A binder for this site on large ribosomal subunit protein uL22c, from Huperzioideae, faces a mixed chemical problem. It must cover a hydrophobic patch while accommodating the glutamates, tyrosines and polar backbone around it.

Target sequence: MKIGNDSNKEVKIFVKNIHMSAYKLRRVVNQIRGHSYGEAVMILEFMPYRACYPVLKLVSNAAENANHKMGLRKADLFVSEVKVDAGSFAKRLRLRAQGRNYPIHKPTCHITIILKKKSVYKEEL

Starting design, a 79-residue minibinder with three helices: DISEEEYEELFEKMLKLRKKHPKIMKKVFKELKPELKELDEDEEILSEEEYFEKLRKIKVKHLKKFLKEVEEEEEEENQ

Predicted complex (target, then binder):
Amino acid sequence: MKIGNDSNKEVKIFVKNIHMSAYKLRRVVNQIRGHSYGEAVMILEFMPYRACYPVLKLVSNAAENANHKMGLRKADLFVSEVKVDAGSFAKRLRLRAQGRNYPIHKPTCHITIILKKKSVYKEEL
Amino acid sequence: DISEEEYEELFEKMLKLRKKHPKIMKKVFKELKPELKELDEDEEILSEEEYFEKLRKIKVKHLKKFLKEVEEEEEEENQ
């Protein structure tokens, strides 16, 4: 009998310094968390937000890495985790005390995407 | 041609209806993909504004098509 650790396959991609607010990116990633790769792509392709574009590229890149690194078919993948962490905006909270003069065009964030192989039973929704 | 609020409303309607109409969703998505691929081939020569403007038009066009086909199918179900 095979111990399941060999089949616990995932691909993790982390990207730093995306020049968008974490709020806008979280709105996008919340729509795809838990969906199959194919469904996530469909949702992202119709999404009205510019923030979907980097997310779509990252999800696609993660699926390619899963295919190359582990030989997994993209149809067998689902979005297990997607999280967005605020970058330099969070570290500049003291500067916001200057109020209306604070420029907002500087926020950055980081995205983590984890794709996993679907198990034998269905996880669709 | 439409406002961002109107676009968001169309998208939210699609999110609610897509599971009930998977055949229509699949059909519209198959039509969307080649237009997106053609746009991506031009990405290097378009300004950022031109790219996102074209992208928005393609998305809205197919989103409206999905909703129109859903309305037609639901009218048939009600007859």

Every structure here, like every gain, loss or tie, is computed rather than measured. Initially, all three binder helices meet target Phe46. Each mutant is made from, and compared with, the best design so far, called the template. Edited residues always belong to the binder, and target residues are marked as such.

What verdict would you give valine in place of Tyr7, methionine in place of Glu48 and arginine in place of Lys59?

Prediction: Unfavourable; binding goes down. Valine cannot keep tyrosine's hydrogen bond to the backbone of target Phe46, and binder His62 also loses that residue. Arg59 adds backbone hydrogen bonds and Met48 makes no lasting contact, but no edit can be singled out.

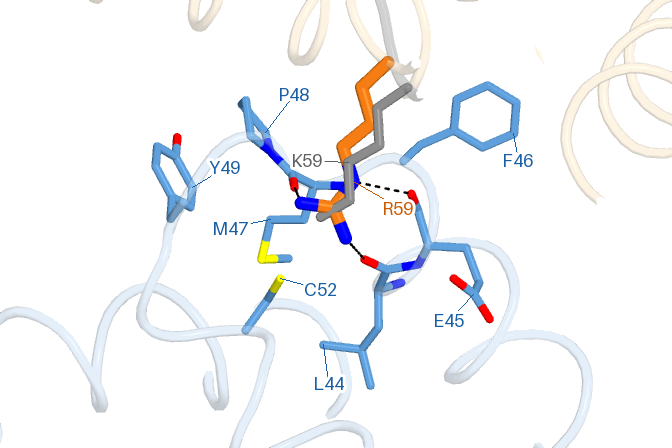
Arginine in place of Lys59 near target Leu44, Glu45 and Met47, with the old side chain gray, the new orange and target residues blue. Only one of the repeated predictions is pictured each time, with dashes for its possible hydrogen bonds; a bond that most other predictions lack is treated as absent in the text.

Do tyrosine in place of Arg18 and lysine in place of Leu55 hurt binding?

Prediction: No, they help, and this mutant becomes the template. On helix 1, Tyr18 gives up a salt bridge to target Glu39 and contact with target Ile43 to lie against target Glu39 and Met42. Its ring may suit this partly polar border, though Lys55 also newly reaches target Tyr53.

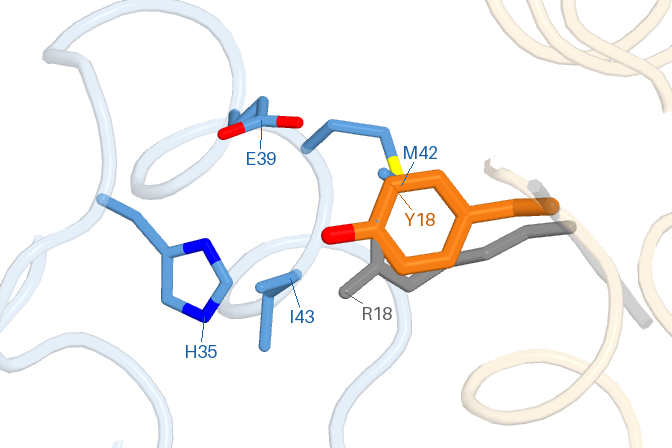
Tyrosine in place of Arg18, beside target Glu39, Met42 and Ile43.

Do tyrosine in place of Glu12, tyrosine in place of Phe29 and lysine in place of Glu43 weaken binding?

Prediction: No, they strengthen it, and all are kept. On helix 2, Tyr29 still rests on target Met42 and Glu45 and adds a hydrogen bond to that glutamate. Tyr12 bonds to target Tyr49, while Lys43 has no steady partner. The new hydroxyls plausibly contribute.

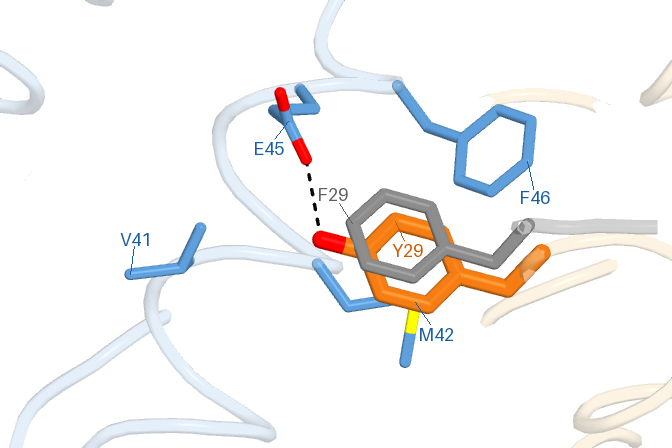
Tyrosine in place of Phe29, beside target Met42 and Glu45.

Is binding strengthened, weakened or preserved by phenylalanine in place of Tyr7, glutamine in place of Phe11, histidine in place of Tyr18 and tyrosine in place of Lys19?

Prediction: Greatly weakened, by this estimate. No reliable bound arrangement emerges, so the new contacts are unknown. One suspect is the loss of the Phe11 ring, which spans target Ile43, Phe46, Met47 and Pro48 in the template.

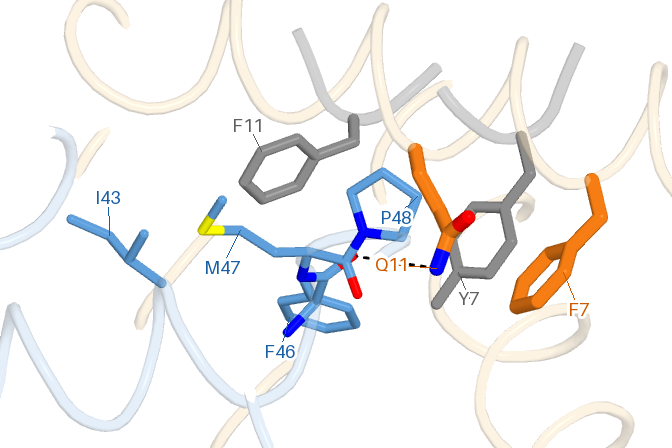
Glutamine in place of Phe11 and phenylalanine in place of Tyr7, with target Phe46 and Pro48.

How do lysine in place of Tyr18, phenylalanine in place of Met25 and leucine in place of Lys55 alter the interaction?

Prediction: It is diminished. Lys18 forms a salt bridge with target Glu39 but leaves target Met42, while the other two positions keep their partners. This suggests that a charge pair does not replace tyrosine's packing.

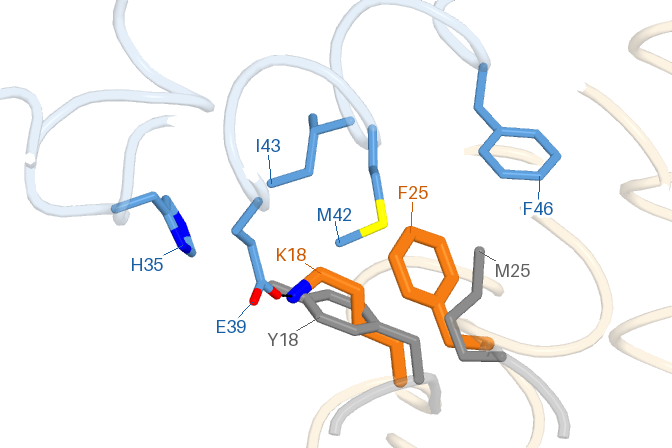
Lysine in place of Tyr18 and phenylalanine in place of Met25, near target Glu39, Met42 and Phe46.

What is your verdict on alanine in place of Tyr7 and arginine in place of Lys23?

Prediction: Neutral; binding is about flat, and the template stays. Ala7 still touches target Pro48 but loses the backbone bond to target Phe46, and Arg23 has no steady partner. Helix 2 gains contacts with target Glu45 and Phe46, perhaps offsetting losses here and elsewhere.

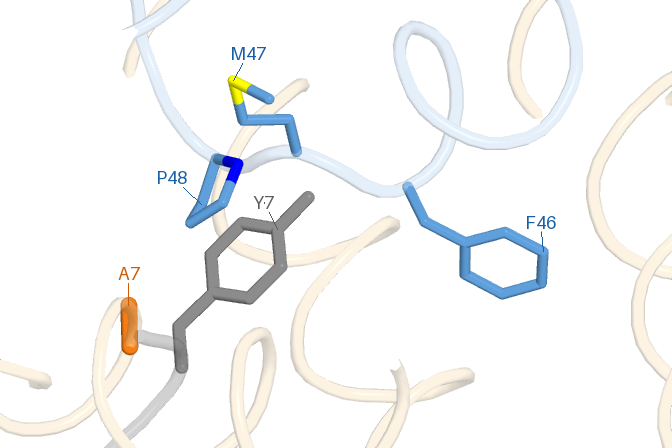
Alanine in place of Tyr7, beside target Phe46 and Pro48.

Do tryptophan in place of Phe11, leucine in place of both Met14 and Met25, and threonine in place of Leu36 hurt binding?

Prediction: Yes, severely. Trp11 keeps the same partners, but Leu14 loses target Met42, Leu25 loses target Phe46 and Thr36 makes no lasting contact. Binder Tyr29 also loses its hydrogen bond. A larger ring alongside branched leucines may distort the fit.

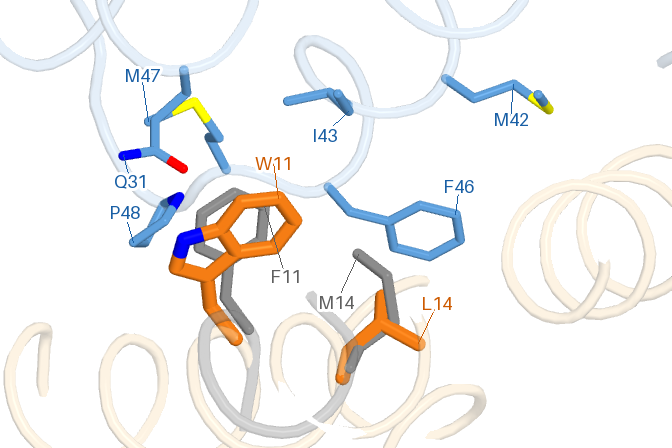
Tryptophan in place of Phe11 and leucine in place of Met14, near target Ile43 and Phe46.

Do methionine in place of Glu4, alanine in place of Tyr7, arginine in place of Lys54 and asparagine in place of Arg56 weaken binding?

Prediction: No, they strengthen it, and all four enter the template. Met4 covers target Pro48 and Tyr49, where glutamate only grazed the proline. On helix 3, Asn56 gains a hydrogen bond to that proline's backbone. These are the likeliest contributors, since Ala7 appeared in a neutral mutant and Arg54 lacks a target partner.

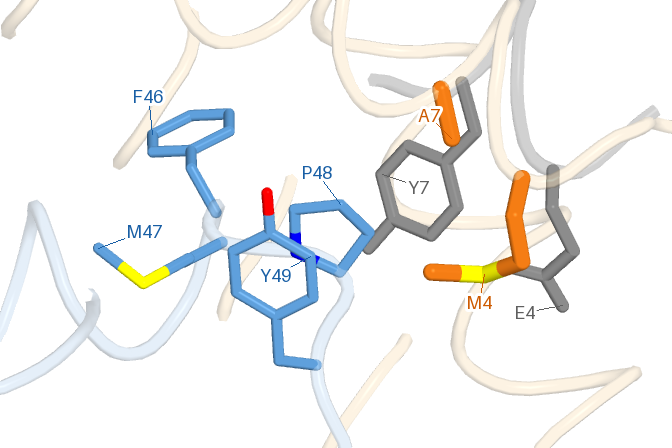
Alanine in place of Tyr7 and methionine in place of Glu4, near target Pro48 and Tyr49.

Would you estimate that glutamine in place of both Met4 and Asn56 strengthens, weakens or preserves binding?

Prediction: It roughly preserves it, and neither edit is kept. Gln4 trades methionine's packing for a hydrogen bond to the backbone of target Pro48. Gln56 retains asparagine's bond, suggesting that either amide serves.

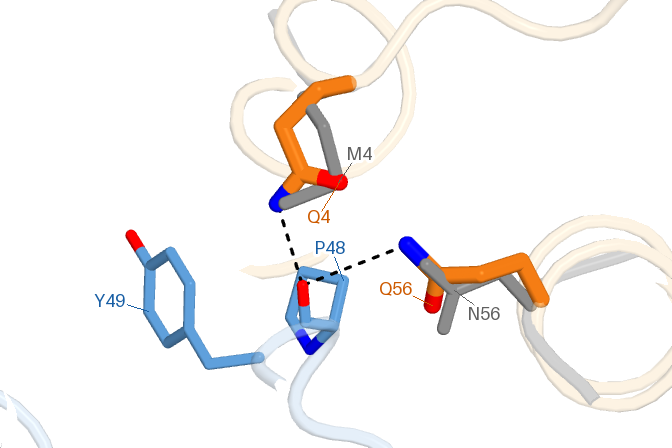
Glutamine in place of Met4 and Asn56, beside target Pro48 and Tyr49.

How do tyrosine in place of Phe11 and isoleucine in place of Phe52 alter the interaction?

Prediction: It is diminished. Tyr11 exchanges packing against target Ile43 for a backbone hydrogen bond. Ile52 keeps target Arg50 but loses target Pro48 and Tyr49, and binder Asn56 releases the same loop. Either a buried hydroxyl or the uncovered loop could be responsible.

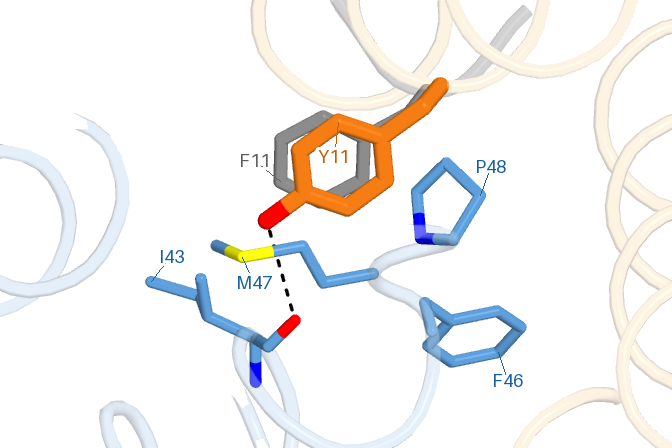
Tyrosine in place of Phe11, near target Ile43, Phe46 and Met47.

What verdict would you give arginine in place of Lys13 and phenylalanine in place of Met14?

Prediction: Neutral; binding hardly moves, and the template stands. Phe14 keeps target Phe46 and adds target Met42, but binder Met25 loses the former, apparently an even trade. Position 13 stays out of the interface.

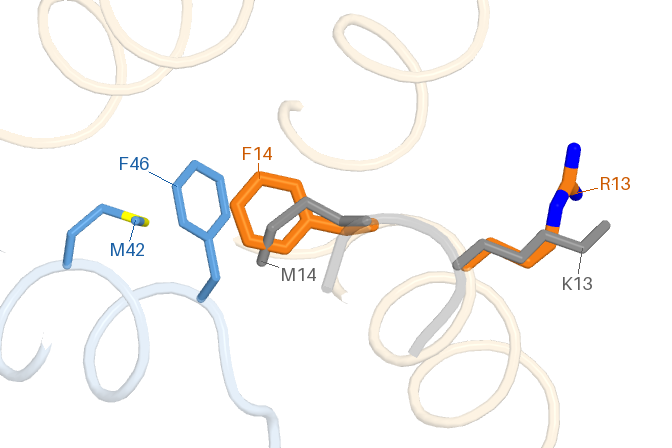
Phenylalanine in place of Met14 and arginine in place of Lys13, with target Met42 and Phe46.

Does tryptophan in place of both Phe11 and Tyr18 hurt binding?

Prediction: Yes, it does. Trp11 gains contact with target Gln31 and a bond to the backbone of target Ile43, while Trp18 keeps tyrosine's packing but not its hydrogen bond to target Glu39. That loss, or the extra bulk, may outweigh the added contacts.

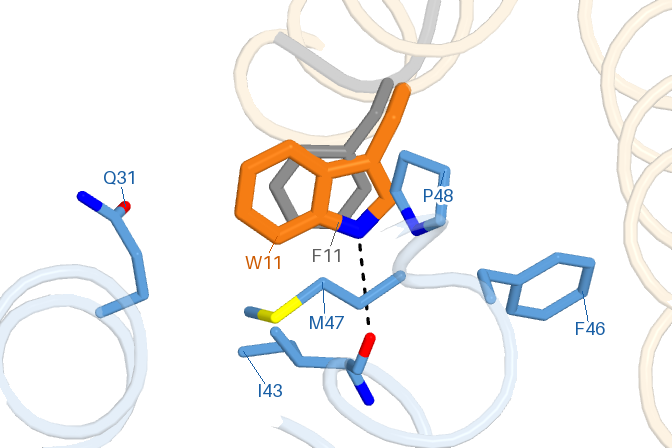
Tryptophan in place of Phe11, near target Gln31, Ile43 and Phe46.

Do alanine in place of Glu8, leucine in place of Tyr18 and aspartate in place of Leu63 weaken binding?

Prediction: Yes, greatly. Ala8 loses a hydrogen bond to target Tyr49, and Leu18 loses target Glu39 and Met42. Asp63 only brushes target Phe46, putting a charge where leucine offered a nonpolar surface. Each could contribute.

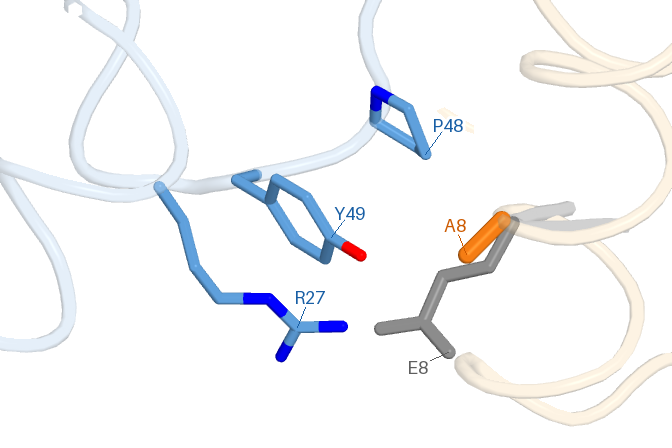
Alanine in place of Glu8, near target Arg27, Pro48 and Tyr49.

Is binding strengthened, weakened or preserved by leucine in place of Met25, lysine in place of Asp42 and methionine in place of Leu46?

Prediction: Preserved, by this estimate, with no change of template. Leu25 meets target Met42 and Phe46 as methionine does, so it seems an adequate substitute here. The other two positions have no steady target partner.

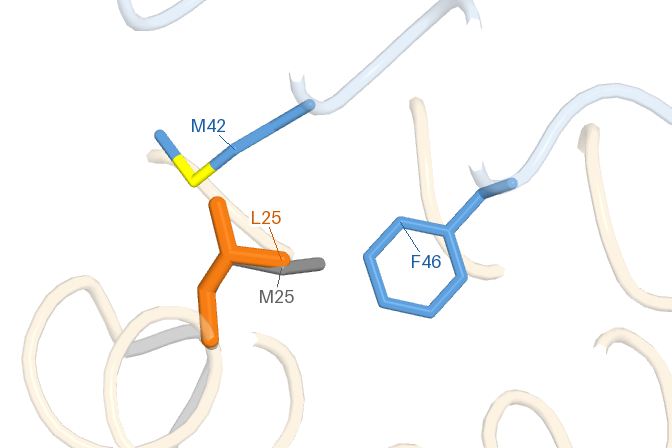
Leucine in place of Met25, beside target Met42 and Phe46.

How do arginine in place of Lys16 and lysine in place of Pro34 alter the interaction?

Prediction: They leave it essentially unaltered and are not kept. Neither position holds the target before or after, which fits the result.

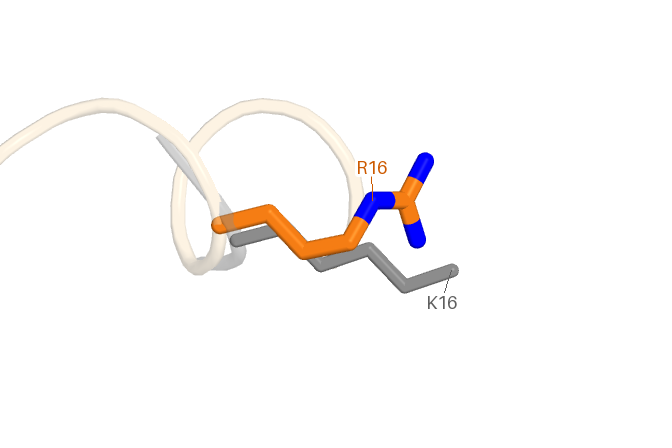
Arginine in place of Lys16, with no target residue close enough to draw.

What is your verdict on methionine in place of Leu46, glutamine in place of Asn56 and asparagine in place of His62?

Prediction: Neutral; binding is about level, and the template remains. Gln56 again maintains the bond to the backbone of target Pro48. Position 62 only skims target Phe46 either way, and binder position 46 sits in a loop outside the interface.

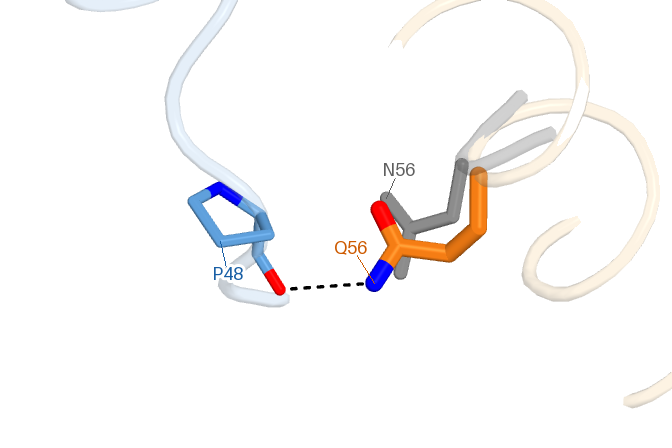
Glutamine in place of Asn56, beside target Pro48.

Do histidine in place of Leu15 and tryptophan in place of Leu63 hurt binding?

Prediction: Yes, badly. Both keep their partners and add hydrogen bonds, His15 to target Gln31 and Trp63 to the backbone of target Phe46. Binder Tyr18 loses its bond to target Glu39 and binder Leu32 leaves target Glu45, but the contacts do not readily explain so large a drop.

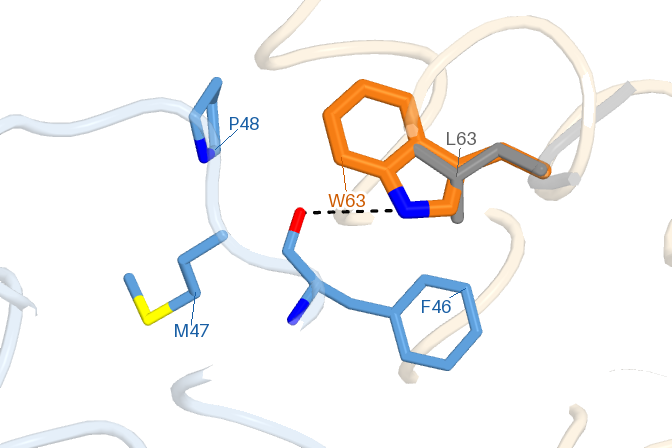
Tryptophan in place of Leu63, near target Phe46, Met47 and Pro48.

Do tyrosine in place of Phe11, serine in place of Tyr12 and asparagine in place of Lys59 weaken binding?

Prediction: Yes, they do. Tyr11 again swaps packing against target Ile43 for a backbone bond. The shorter Asn59 finds different backbone partners and stops lying against target Glu45, while Ser12 gives up only glancing contacts. Lost packing is a plausible cause.

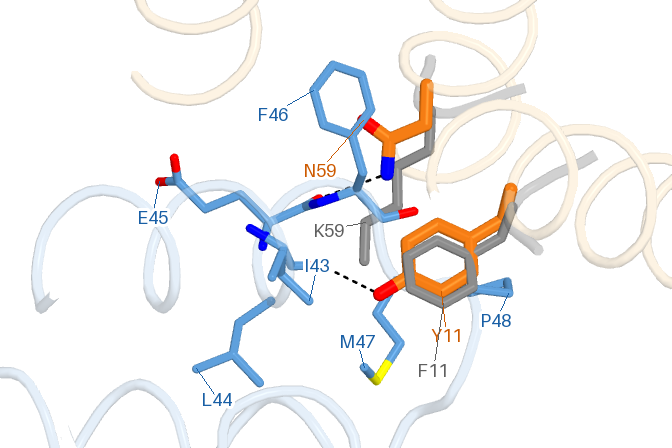
Tyrosine in place of Phe11 and asparagine in place of Lys59, near target Ile43, Glu45 and Phe46.

What is your best estimate for tryptophan in place of Glu8, isoleucine in place of Met14, lysine in place of Tyr18 and glycine in place of Met25?

Prediction: Binding weakens sharply. The binder cannot be placed with confidence, so any explanation is tentative. The edits remove side chains that bond to target Tyr49 and Glu39 and two methionines that touch target Phe46. Glycine may also destabilise helix 2.

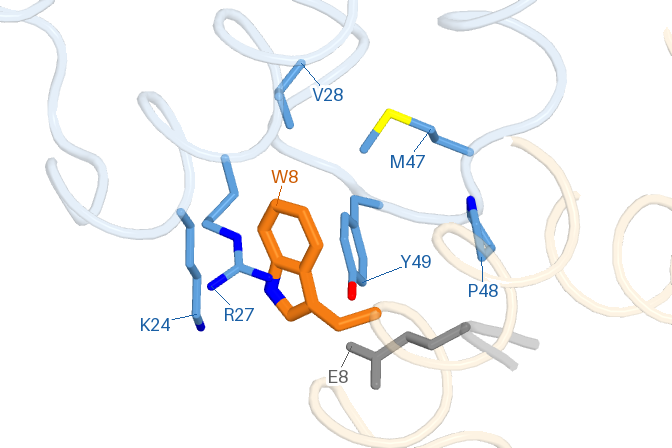
Tryptophan in place of Glu8, with target Arg27, Pro48 and Tyr49.

The best design is the mutant that introduced Met4, Ala7, Arg54 and Asn56, carrying Tyr12, Tyr18, Tyr29, Lys43 and Lys55 from earlier templates. It is predicted to bind far better than the starting design, with a confidently modelled interface.

Final sequence: DISMEEAEELFYKMLKLYKKHPKIMKKVYKELKPELKELDEDKEILSEEEYFERKNKIKVKHLKKFLKEVEEEEEEENQ

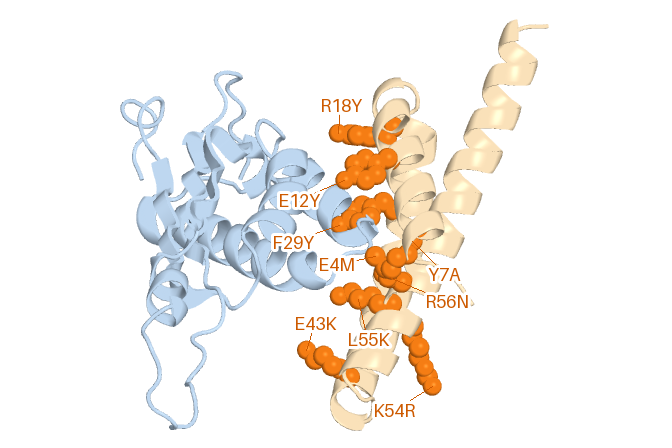
The final complex, with the target pale blue, the binder pale orange and side chains that differ from the start as orange spheres.

The predictions favour a nonpolar cradle for target Phe46 and its neighbours, built from binder Phe11, Met14, Leu15, Met25, Val28, Leu32 and Leu63. Phenylalanine at 14 or leucine at 25 can be tolerated. At the acidic edge, they favour tyrosines at binder positions 18 and 29, which touch target Met42 while bonding to target Glu39 and Glu45, respectively. Along the target loop from Met47 to Tyr49, they favour packing from binder Met4 and Phe52, with backbone hydrogen bonds from binder Lys59 and an amide at 56. Glutamine at both 4 and 56 does about as well.

The predictions argue against adding bulk or polarity at binder positions 11, 15 and 63, and against giving up Tyr18. Every mutant replacing Phe11 or Tyr18 fares worse, although none changes either alone. Extra hydrogen bonds are no guarantee of better predicted binding, and seem most useful where the nonpolar fit is preserved.